# Fitting a minibinder to a Streptomyces ANTAR domain protein

How can one small binder cover hydrophobic side chains while satisfying the charges and backbone groups beside them? This site on an ANTAR domain-containing protein from Streptomyces poses that problem: its mostly helical surface mixes methionine, leucine and alanine with aspartate, glutamine and arginine.

Target sequence: MSAASGSVNTSVAAGRARRRAVPSSAAVPAPRHERADTPGSRLAPENLDTAERQLLEEQIEQLRAEVSQLRQALDSRPVIDQARGMVMALGPCDAEVAWQVLVQVSQHSNIKLRHVAAALVAGAEGTPVPKPIRKALASALHRVRTARR

Starting binder, 63 residues: MKSYEEIKKEARKEFEKFWEKFEPGLAKFYRNNFPGASEEELKEFLRRAKRAQFPNYMRHKYQ

This is the structural model for those sequences.
Amino acid sequence: MSAASGSVNTSVAAGRARRRAVPSSAAVPAPRHERADTPGSRLAPENLDTAERQLLEEQIEQLRAEVSQLRQALDSRPVIDQARGMVMALGPCDAEVAWQVLVQVSQHSNIKLRHVAAALVAGAEGTPVPKPIRKALASALHRVRTARR
Amino acid sequence: MKSYEEIKKEARKEFEKFWEKFEPGLAKFYRNNFPGASEEELKEFLRRAKRAQFPNYMRHKYQ
Repeated sequence: MSAASGSVNTSVAAGRARRRAVPSSAAVPAPRHERADTPGSRLAPENLDTAERQLLEEQIEQLRAEVSQLRQALDSRPVIDQARGMVMALGPCDAEVAWQVLVQVSQHSNIKLRHVAAALVAGAEGTPVPKPIRKALASALHRVRTARR
Repeated sequence: MKSYEEIKKEARKEFEKFWEKFEPGLAKFYRNNFPGASEEELKEFLRRAKRAQFPNYMRHKYQ
């Protein structure tokens, strides 16, 4: 069951796949695609046409978004895992049910999942858990306990 | 470099130190959610919580 949950891993890393492959040494100066070596003047900002500029800007924006998503995933994973372990113990319940509880709490409190997880972990460290999260958690746990009977 | 066995033993010792600091707040958190729970239920919760958290600790320590 390694079902598709791992789309993040392999995703668009394609952008990097080849990045730097290039070449260089030009052993054969065959027809250089007009884009190939882009003489420096064509790459200079004031010499790029509008379409080339838009393509570069779109690519930069896409890469920035991808980097941002990967950073958030890496930064949030420990706290989400920690919160899931707390919920597994609270149910008690297994990891899949604990995940569903966290999603339900996020949906019912209108607070993003990583923030719900952080609030629960901080609650175990003594910080009061915000009331919307506490109420949603209590309701979800009650459902787990009564449904599993 | 350290062997896998030594790394594992060291990680468990570190986890035990982490757990000593984490457990009191977690116990309070449980009592807030289940104020009528018995001491036995609290102990059971803490044991389940420790079991669930150790794999997370290992994964994030040794990625």

Every structure and binding verdict here comes from computation, not experiment. Each mutant is made from and compared with the baseline, the best design so far. Substitutions always belong to the binder, whose helices 1 and 2 meet the target.

## Leu26→Ile + Gln53→His

Q: Leu26 (helix 1) rests against target Met86 and Ala124, while Gln53 (helix 2) hydrogen-bonds to target Gln82's backbone. Is binding preserved, improved or reduced by these substitutions?

A: Greatly reduced, by prediction. No reliable bound arrangement emerges. Isoleucine's branching near the backbone or histidine's rigid ring may fit poorly.

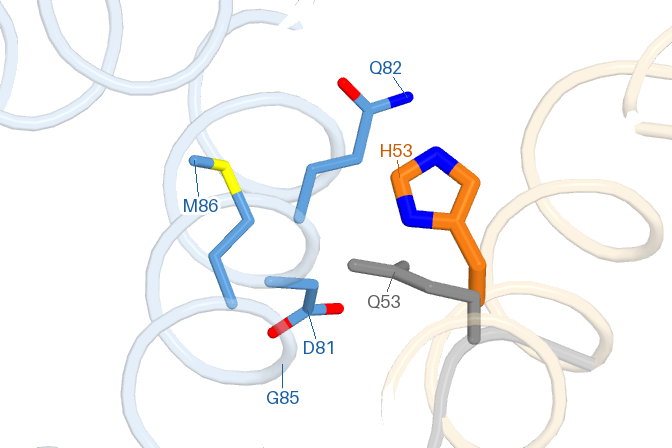
Gln53→His near target Gln82 and Met86, with the old side chain gray, the new one orange and target residues blue. Only one of the repeated predictions is pictured each time, with dashes for its possible hydrogen bonds; the discussion ignores those that don't recur across predictions.

## Asn56→Asp + Arg59→Lys + His60→Ile

Q: All three original helix 2 residues engage target Asp81, Arg59 through a salt bridge and the others through hydrogen bonds. How does this mutant rate for binding?

A: Very harmful, most likely, with no dependable complex predicted. Asp56 probably repels target Asp81, and isoleucine cannot replace histidine's hydrogen bond.

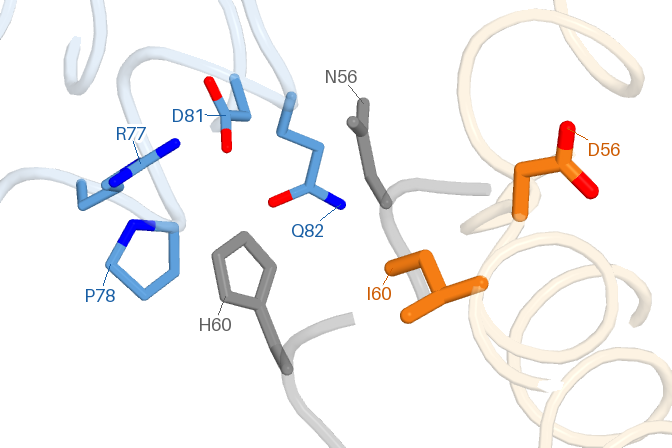
Asn56→Asp and His60→Ile beside target Pro78 and Asp81.

## Gly25→Val + Gln53→Ser

Q: Gly25 (helix 1) grazes target Gly123 and Ala124, and Gln53 lies against target Gln82. Would this mutant bind any differently from the baseline?

A: Yes, far more weakly in the prediction, and its placement is uncertain. Valine may crowd the target, while serine may fall short of it.

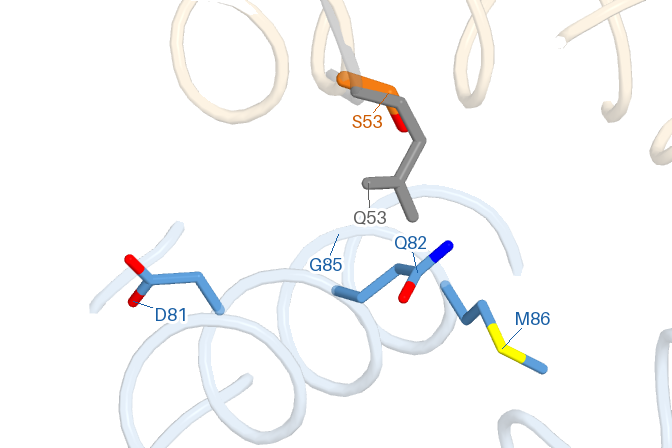
Gln53→Ser near target Gln82 and Gly85.

## Phe22→His + Gly25→Trp

Q: Phe22 (helix 1) covers target Ala124 and Glu125, with Gly25 skimming the surface nearby. This mutant and the baseline bind about equally: true or false?

A: False; predicted binding is much worse. There are no trustworthy contacts to inspect, but histidine is less hydrophobic than phenylalanine, and tryptophan may lack room.

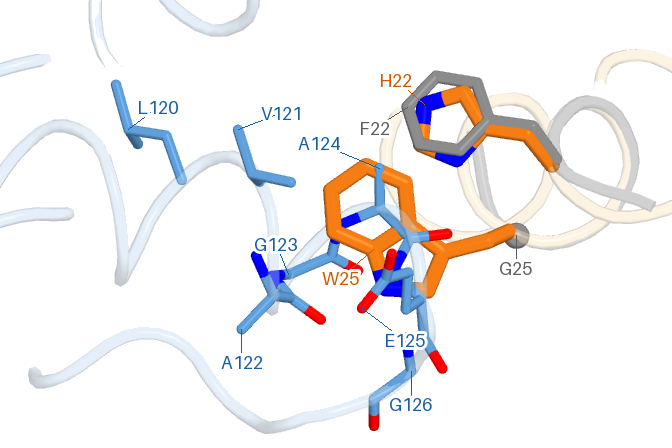
Phe22→His and Gly25→Trp beside target Gly123, Ala124 and Glu125.

## Glu20→Lys + Gln53→Glu

Q: Glu20 (helix 1) has no lasting target contact; Gln53 bonds to target Gln82's backbone. Does this pair raise binding?

A: It does, by prediction, and both substitutions enter the baseline. Glu53 fits against target Gln82 and Gly85 and hydrogen-bonds to Met86's backbone, plausibly because a carboxylate readily accepts a bond from a backbone NH. Lys20 makes no steady contact, though an indirect contribution remains possible.

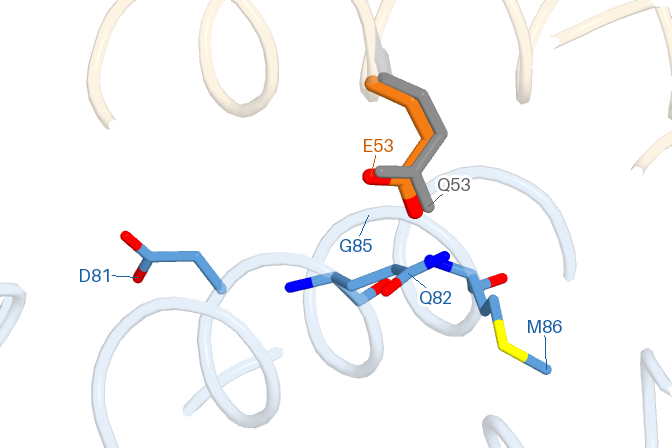
Gln53→Glu among target Gln82, Gly85 and Met86.

## Gly25→Arg + Arg48→Trp

Q: Gly25 brushes target Gly123 and Ala124. Arg48 (helix 2) touches target Ala89 and Pro92, bonding to the alanine's backbone. Is binding preserved, improved or reduced?

A: Sharply reduced, as modelled, with no convincing complex. Either new side chain could be hard to accommodate.

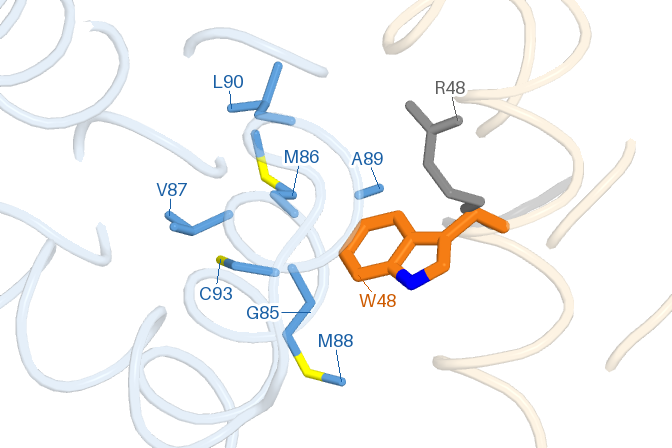
Arg48→Trp near target Met88, Ala89 and Leu90.

## Leu26→Val + Glu53→Gln + Asn56→Tyr

Q: Leu26 contacts target Met86 and Ala124, while Glu53 and Asn56 bond to the target backbone at Met86 and Asp81, respectively. How does this combination rate?

A: Severely harmful to predicted binding. The binder finds no clear position. Valine may reach too little surface, and the other substitutions may disrupt those hydrogen bonds.

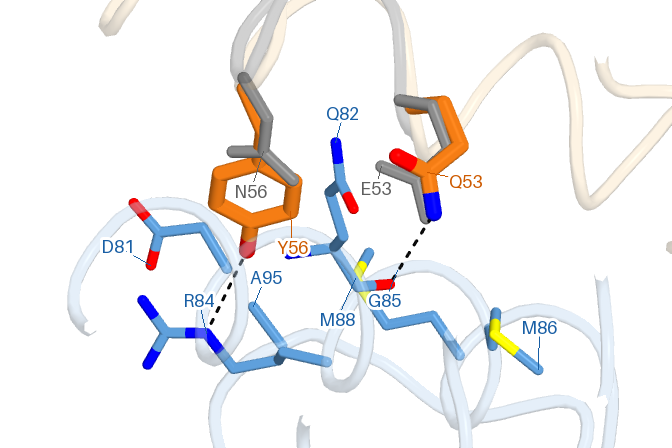
Glu53→Gln and Asn56→Tyr near target Asp81, Gly85 and Met86.

## Phe22→Lys + Gly25→Trp + Leu26→Phe

Q: The three original helix 1 residues cluster around target Ala124. Would replacing them change binding?

A: Yes, the mutant is expected to bind far more weakly. Its geometry is unresolved, but added charge and bulk probably suit this small nonpolar patch badly.

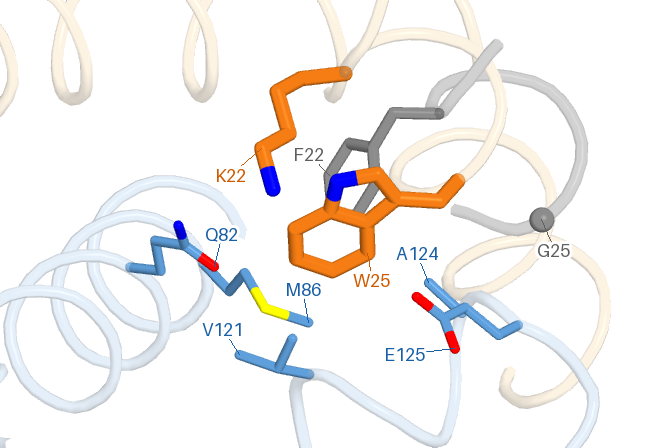
Phe22→Lys and Gly25→Trp near target Met86, Ala124 and Glu125.

## Glu53→Gln + His60→Ile

Q: Glu53 bonds to target Met86's backbone, and His60 leans on target Pro78. Mutant and baseline bind about equally: true or false?

A: False; the mutant is predicted to bind worse. Ile60 still meets target Pro78, but Gln53 returns to target Gln82's backbone, giving up Gly85 and Met86. This suggests glutamate fits better, although isoleucine may share the cost.

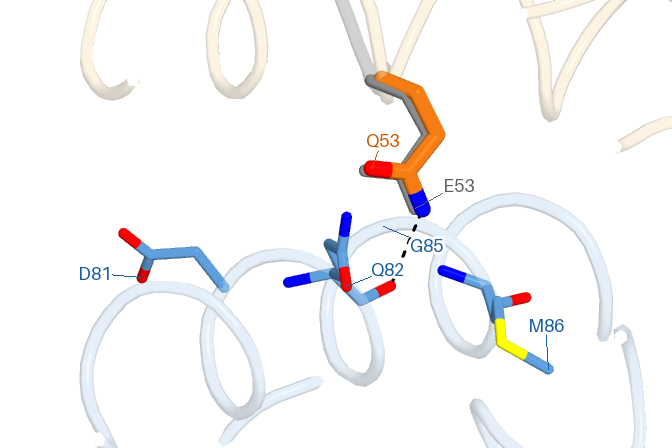
Glu53→Gln beside target Gln82, Gly85 and Met86.

## Arg48→Leu + Glu53→His

Q: Arg48 and Glu53 tie helix 2 to the target backbone at Ala89 and Met86. Do these substitutions raise binding?

A: They don't; computed binding drops steeply, leaving no credible arrangement. Leucine's side chain cannot hydrogen-bond, and histidine may be a poor stand-in for the carboxylate, but their effects cannot be separated.

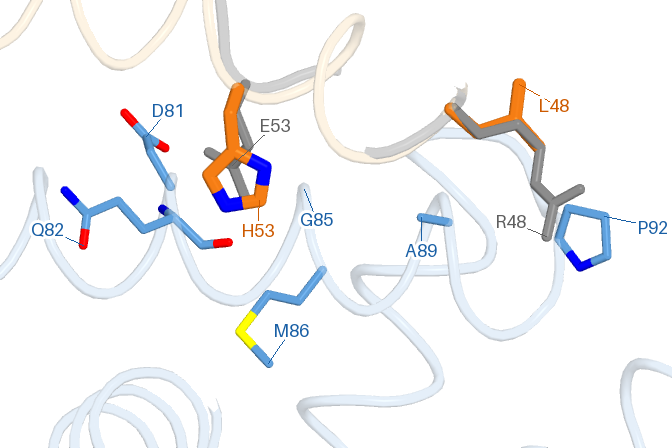
Arg48→Leu and Glu53→His near target Met86, Ala89 and Pro92.

## Lys8→Glu + His60→Glu

Q: Lys8 (helix 1) has no consistent target partner, and His60 touches target Pro78. Is binding preserved, improved or reduced?

A: Reduced, by prediction. Glu60 keeps that contact and Glu8 gains none, so contacts do not explain the loss. Extra negative charge near target Asp81 is one possibility.

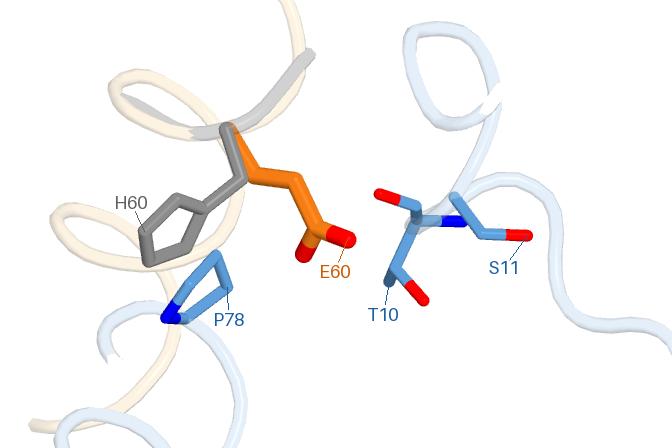
His60→Glu with target Thr10, Ser11 and Pro78.

## Phe18→Trp + Asn33→Ile + His60→Arg

Q: On helix 1, Phe18 just reaches target Gln82 and Asn33 grazes target Leu137. His60 sits against target Pro78. How does this mutant rate?

A: Beneficial, most likely: predicted binding improves, and all three substitutions carry forward. Trp18 still only brushes target Gln82, Ile33 meets target Leu90, and Arg60 retains target Pro78. The binder shifts, costing Glu53 its contact with target Gly85 and its bond to Met86. Added hydrophobic contact or positive charge near target Asp81 may outweigh those losses.

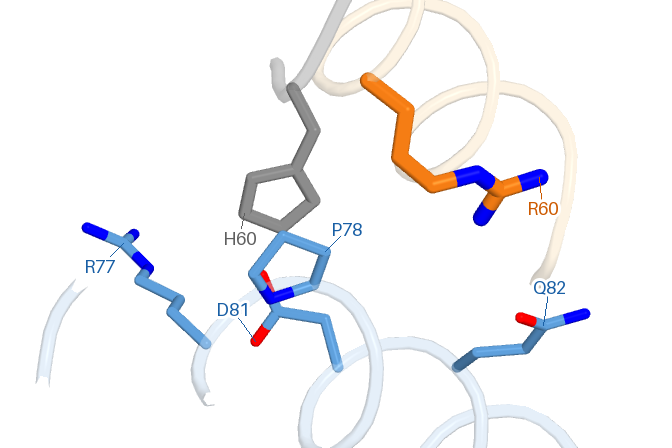
His60→Arg near target Pro78, Asp81 and Gln82.

## Phe29→Asn + Arg48→Gly

Q: Phe29 (helix 1) nestles among target Met86, Leu90, Leu120, Gly123, Ala124 and Val129. Arg48 meets target Ala89 and Pro92. Would this mutant bind differently?

A: Yes, much more weakly as modelled, with no settled placement. Small, polar asparagine probably leaves the hydrophobic patch unfilled, and glycine may loosen helix 2.

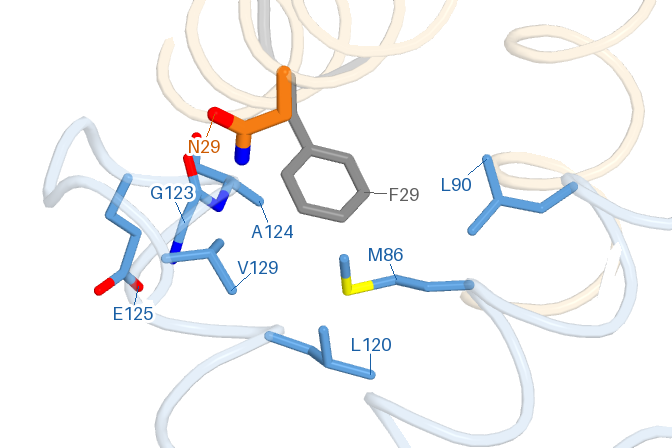
Phe29→Asn among target Met86, Leu90, Leu120 and Val129.

## Ile33→Asn + Arg48→Ile

Q: Ile33 contacts target Leu90, while Arg48 bonds to target Ala89's backbone and touches Pro92. Mutant and baseline bind about equally: true or false?

A: False; the mutant is predicted to bind better and becomes the baseline. Ile48 rests on target Ala89 without the hydrogen bond, and Asn33 again grazes target Leu137. Binder Ala52 gains target Met88, and Glu53 recovers target Gly85 and the Met86 bond, although binder Tyr30 loses its packing against target Leu90. Helix 2 may seat better, through either substitution or both.

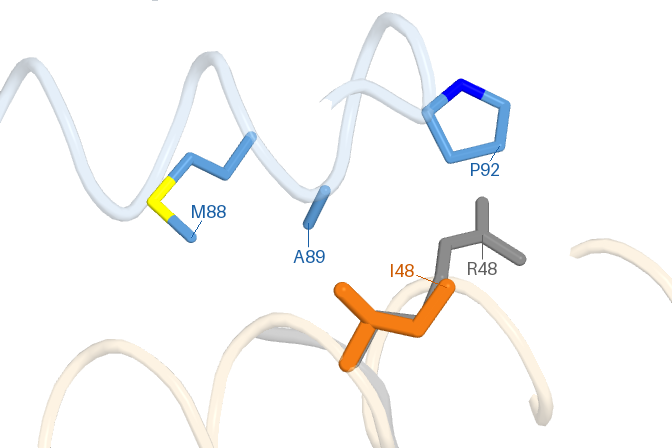
Arg48→Ile beside target Met88, Ala89 and Pro92.

## Tyr30→Leu + Phe34→Ser + Asn56→Arg

Q: Tyr30 (helix 1) lightly touches target Leu90 and Arg145, loop residue Phe34 lies against that arginine, and Asn56 bonds to target Asp81's backbone. Does this trio raise binding?

A: It doesn't; predicted binding falls heavily, and the interface is undefined. Losing aromatic surface may hurt, as may putting long arginine in asparagine's place.

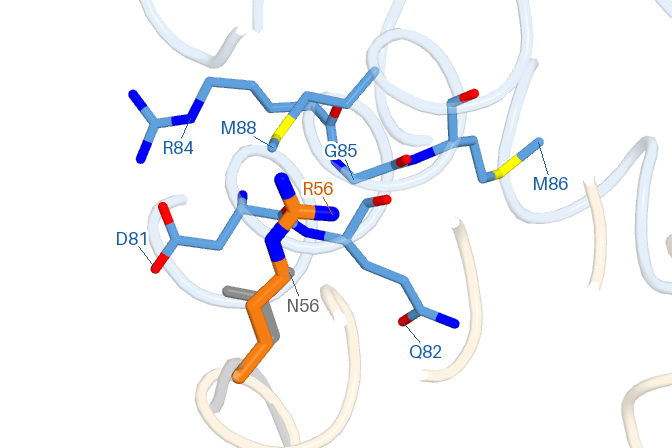
Asn56→Arg near target Asp81, Arg84 and Gly85.

## Phe22→Asp + Leu26→Lys

Q: Phe22 covers target Ala124 and Glu125. Leu26 touches target Met86 and shares a backbone-to-backbone hydrogen bond with Ala124. Is binding preserved, improved or reduced?

A: Drastically reduced in the prediction, which yields no reliable complex. Aspartate may repel target Glu125, and lysine would bring charge against a nonpolar surface.

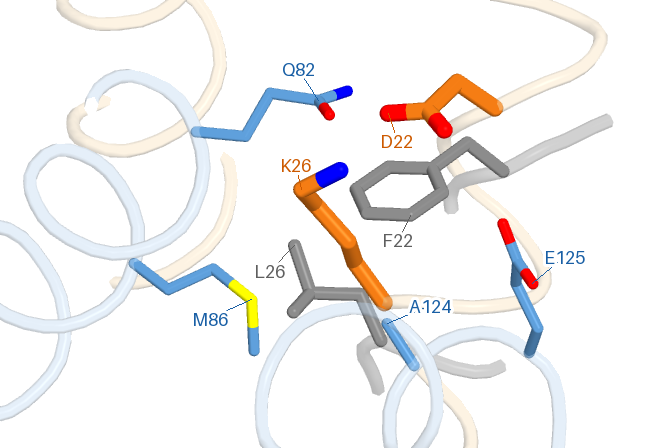
Phe22→Asp and Leu26→Lys near target Met86, Ala124 and Glu125.

## Glu53→Val + Arg59→Glu

Q: Glu53 bonds to target Met86's backbone. Arg59 forms a salt bridge with target Asp81 but also lies near positively charged target Arg77. How does this pair rate?

A: Very harmful to predicted binding, with the binder's position left uncertain. Valine's side chain cannot hydrogen-bond, and Glu59's repulsion from target Asp81 may outweigh any attraction to Arg77.

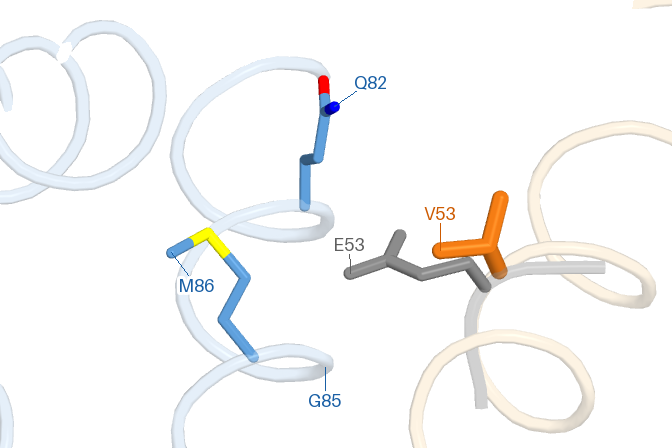
Glu53→Val beside target Gln82, Gly85 and Met86.

## Phe18→Trp + Glu20→Lys + Arg48→Ile + Gln53→Glu + His60→Arg

The best design overall carries these substitutions, with position 33 back to asparagine. It is predicted to bind far better than the starting binder, through a confidently modelled interface in which Arg60 also hydrogen-bonds to target Gln82.

Final sequence: MKSYEEIKKEARKEFEKWWKKFEPGLAKFYRNNFPGASEEELKEFLRIAKRAEFPNYMRRKYQ

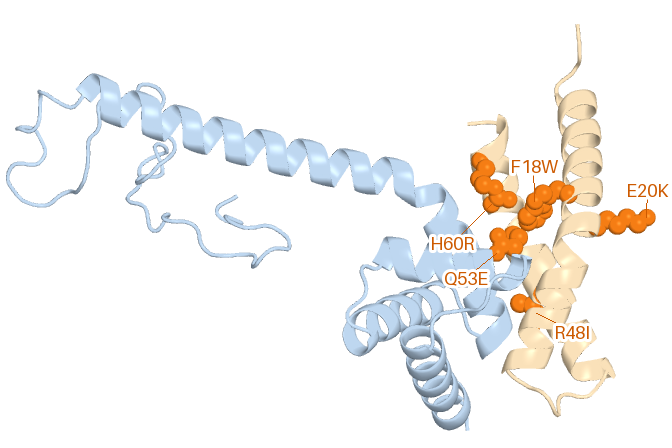
The whole final complex, with the target pale blue, the binder pale orange and side chains that differ from the start as orange spheres.

## What this target wants

The predictions favor a hydrophobic face on binder helix 1: aromatic Phe22 against target Ala124 and Glu125, Leu26 against Met86 and Ala124, and Phe29 between Met86 and Leu90. Binder Phe34 and Phe45 extend this face to target Arg145 and Ala89, respectively, while glycine at 25 appears to leave needed room.

On helix 2, they favor isoleucine at 48 against target Ala89, glutamate at 53 and asparagine at 56 for the target backbone, and arginines at 59 and 60 for target Asp81 and Gln82. Small Ala52 fits against target Gly85 and Met88, though, like Phe45, it is never varied.

They disfavor mutants that add bulk at binder position 25, polarity at 22, 26 or 29, or acidic side chains at 56, 59 or 60, near target Asp81. Even hydrophobic replacements for Leu26 appear only in mutants predicted to bind much worse. Because every mutant combines substitutions, each single-position preference remains an inference.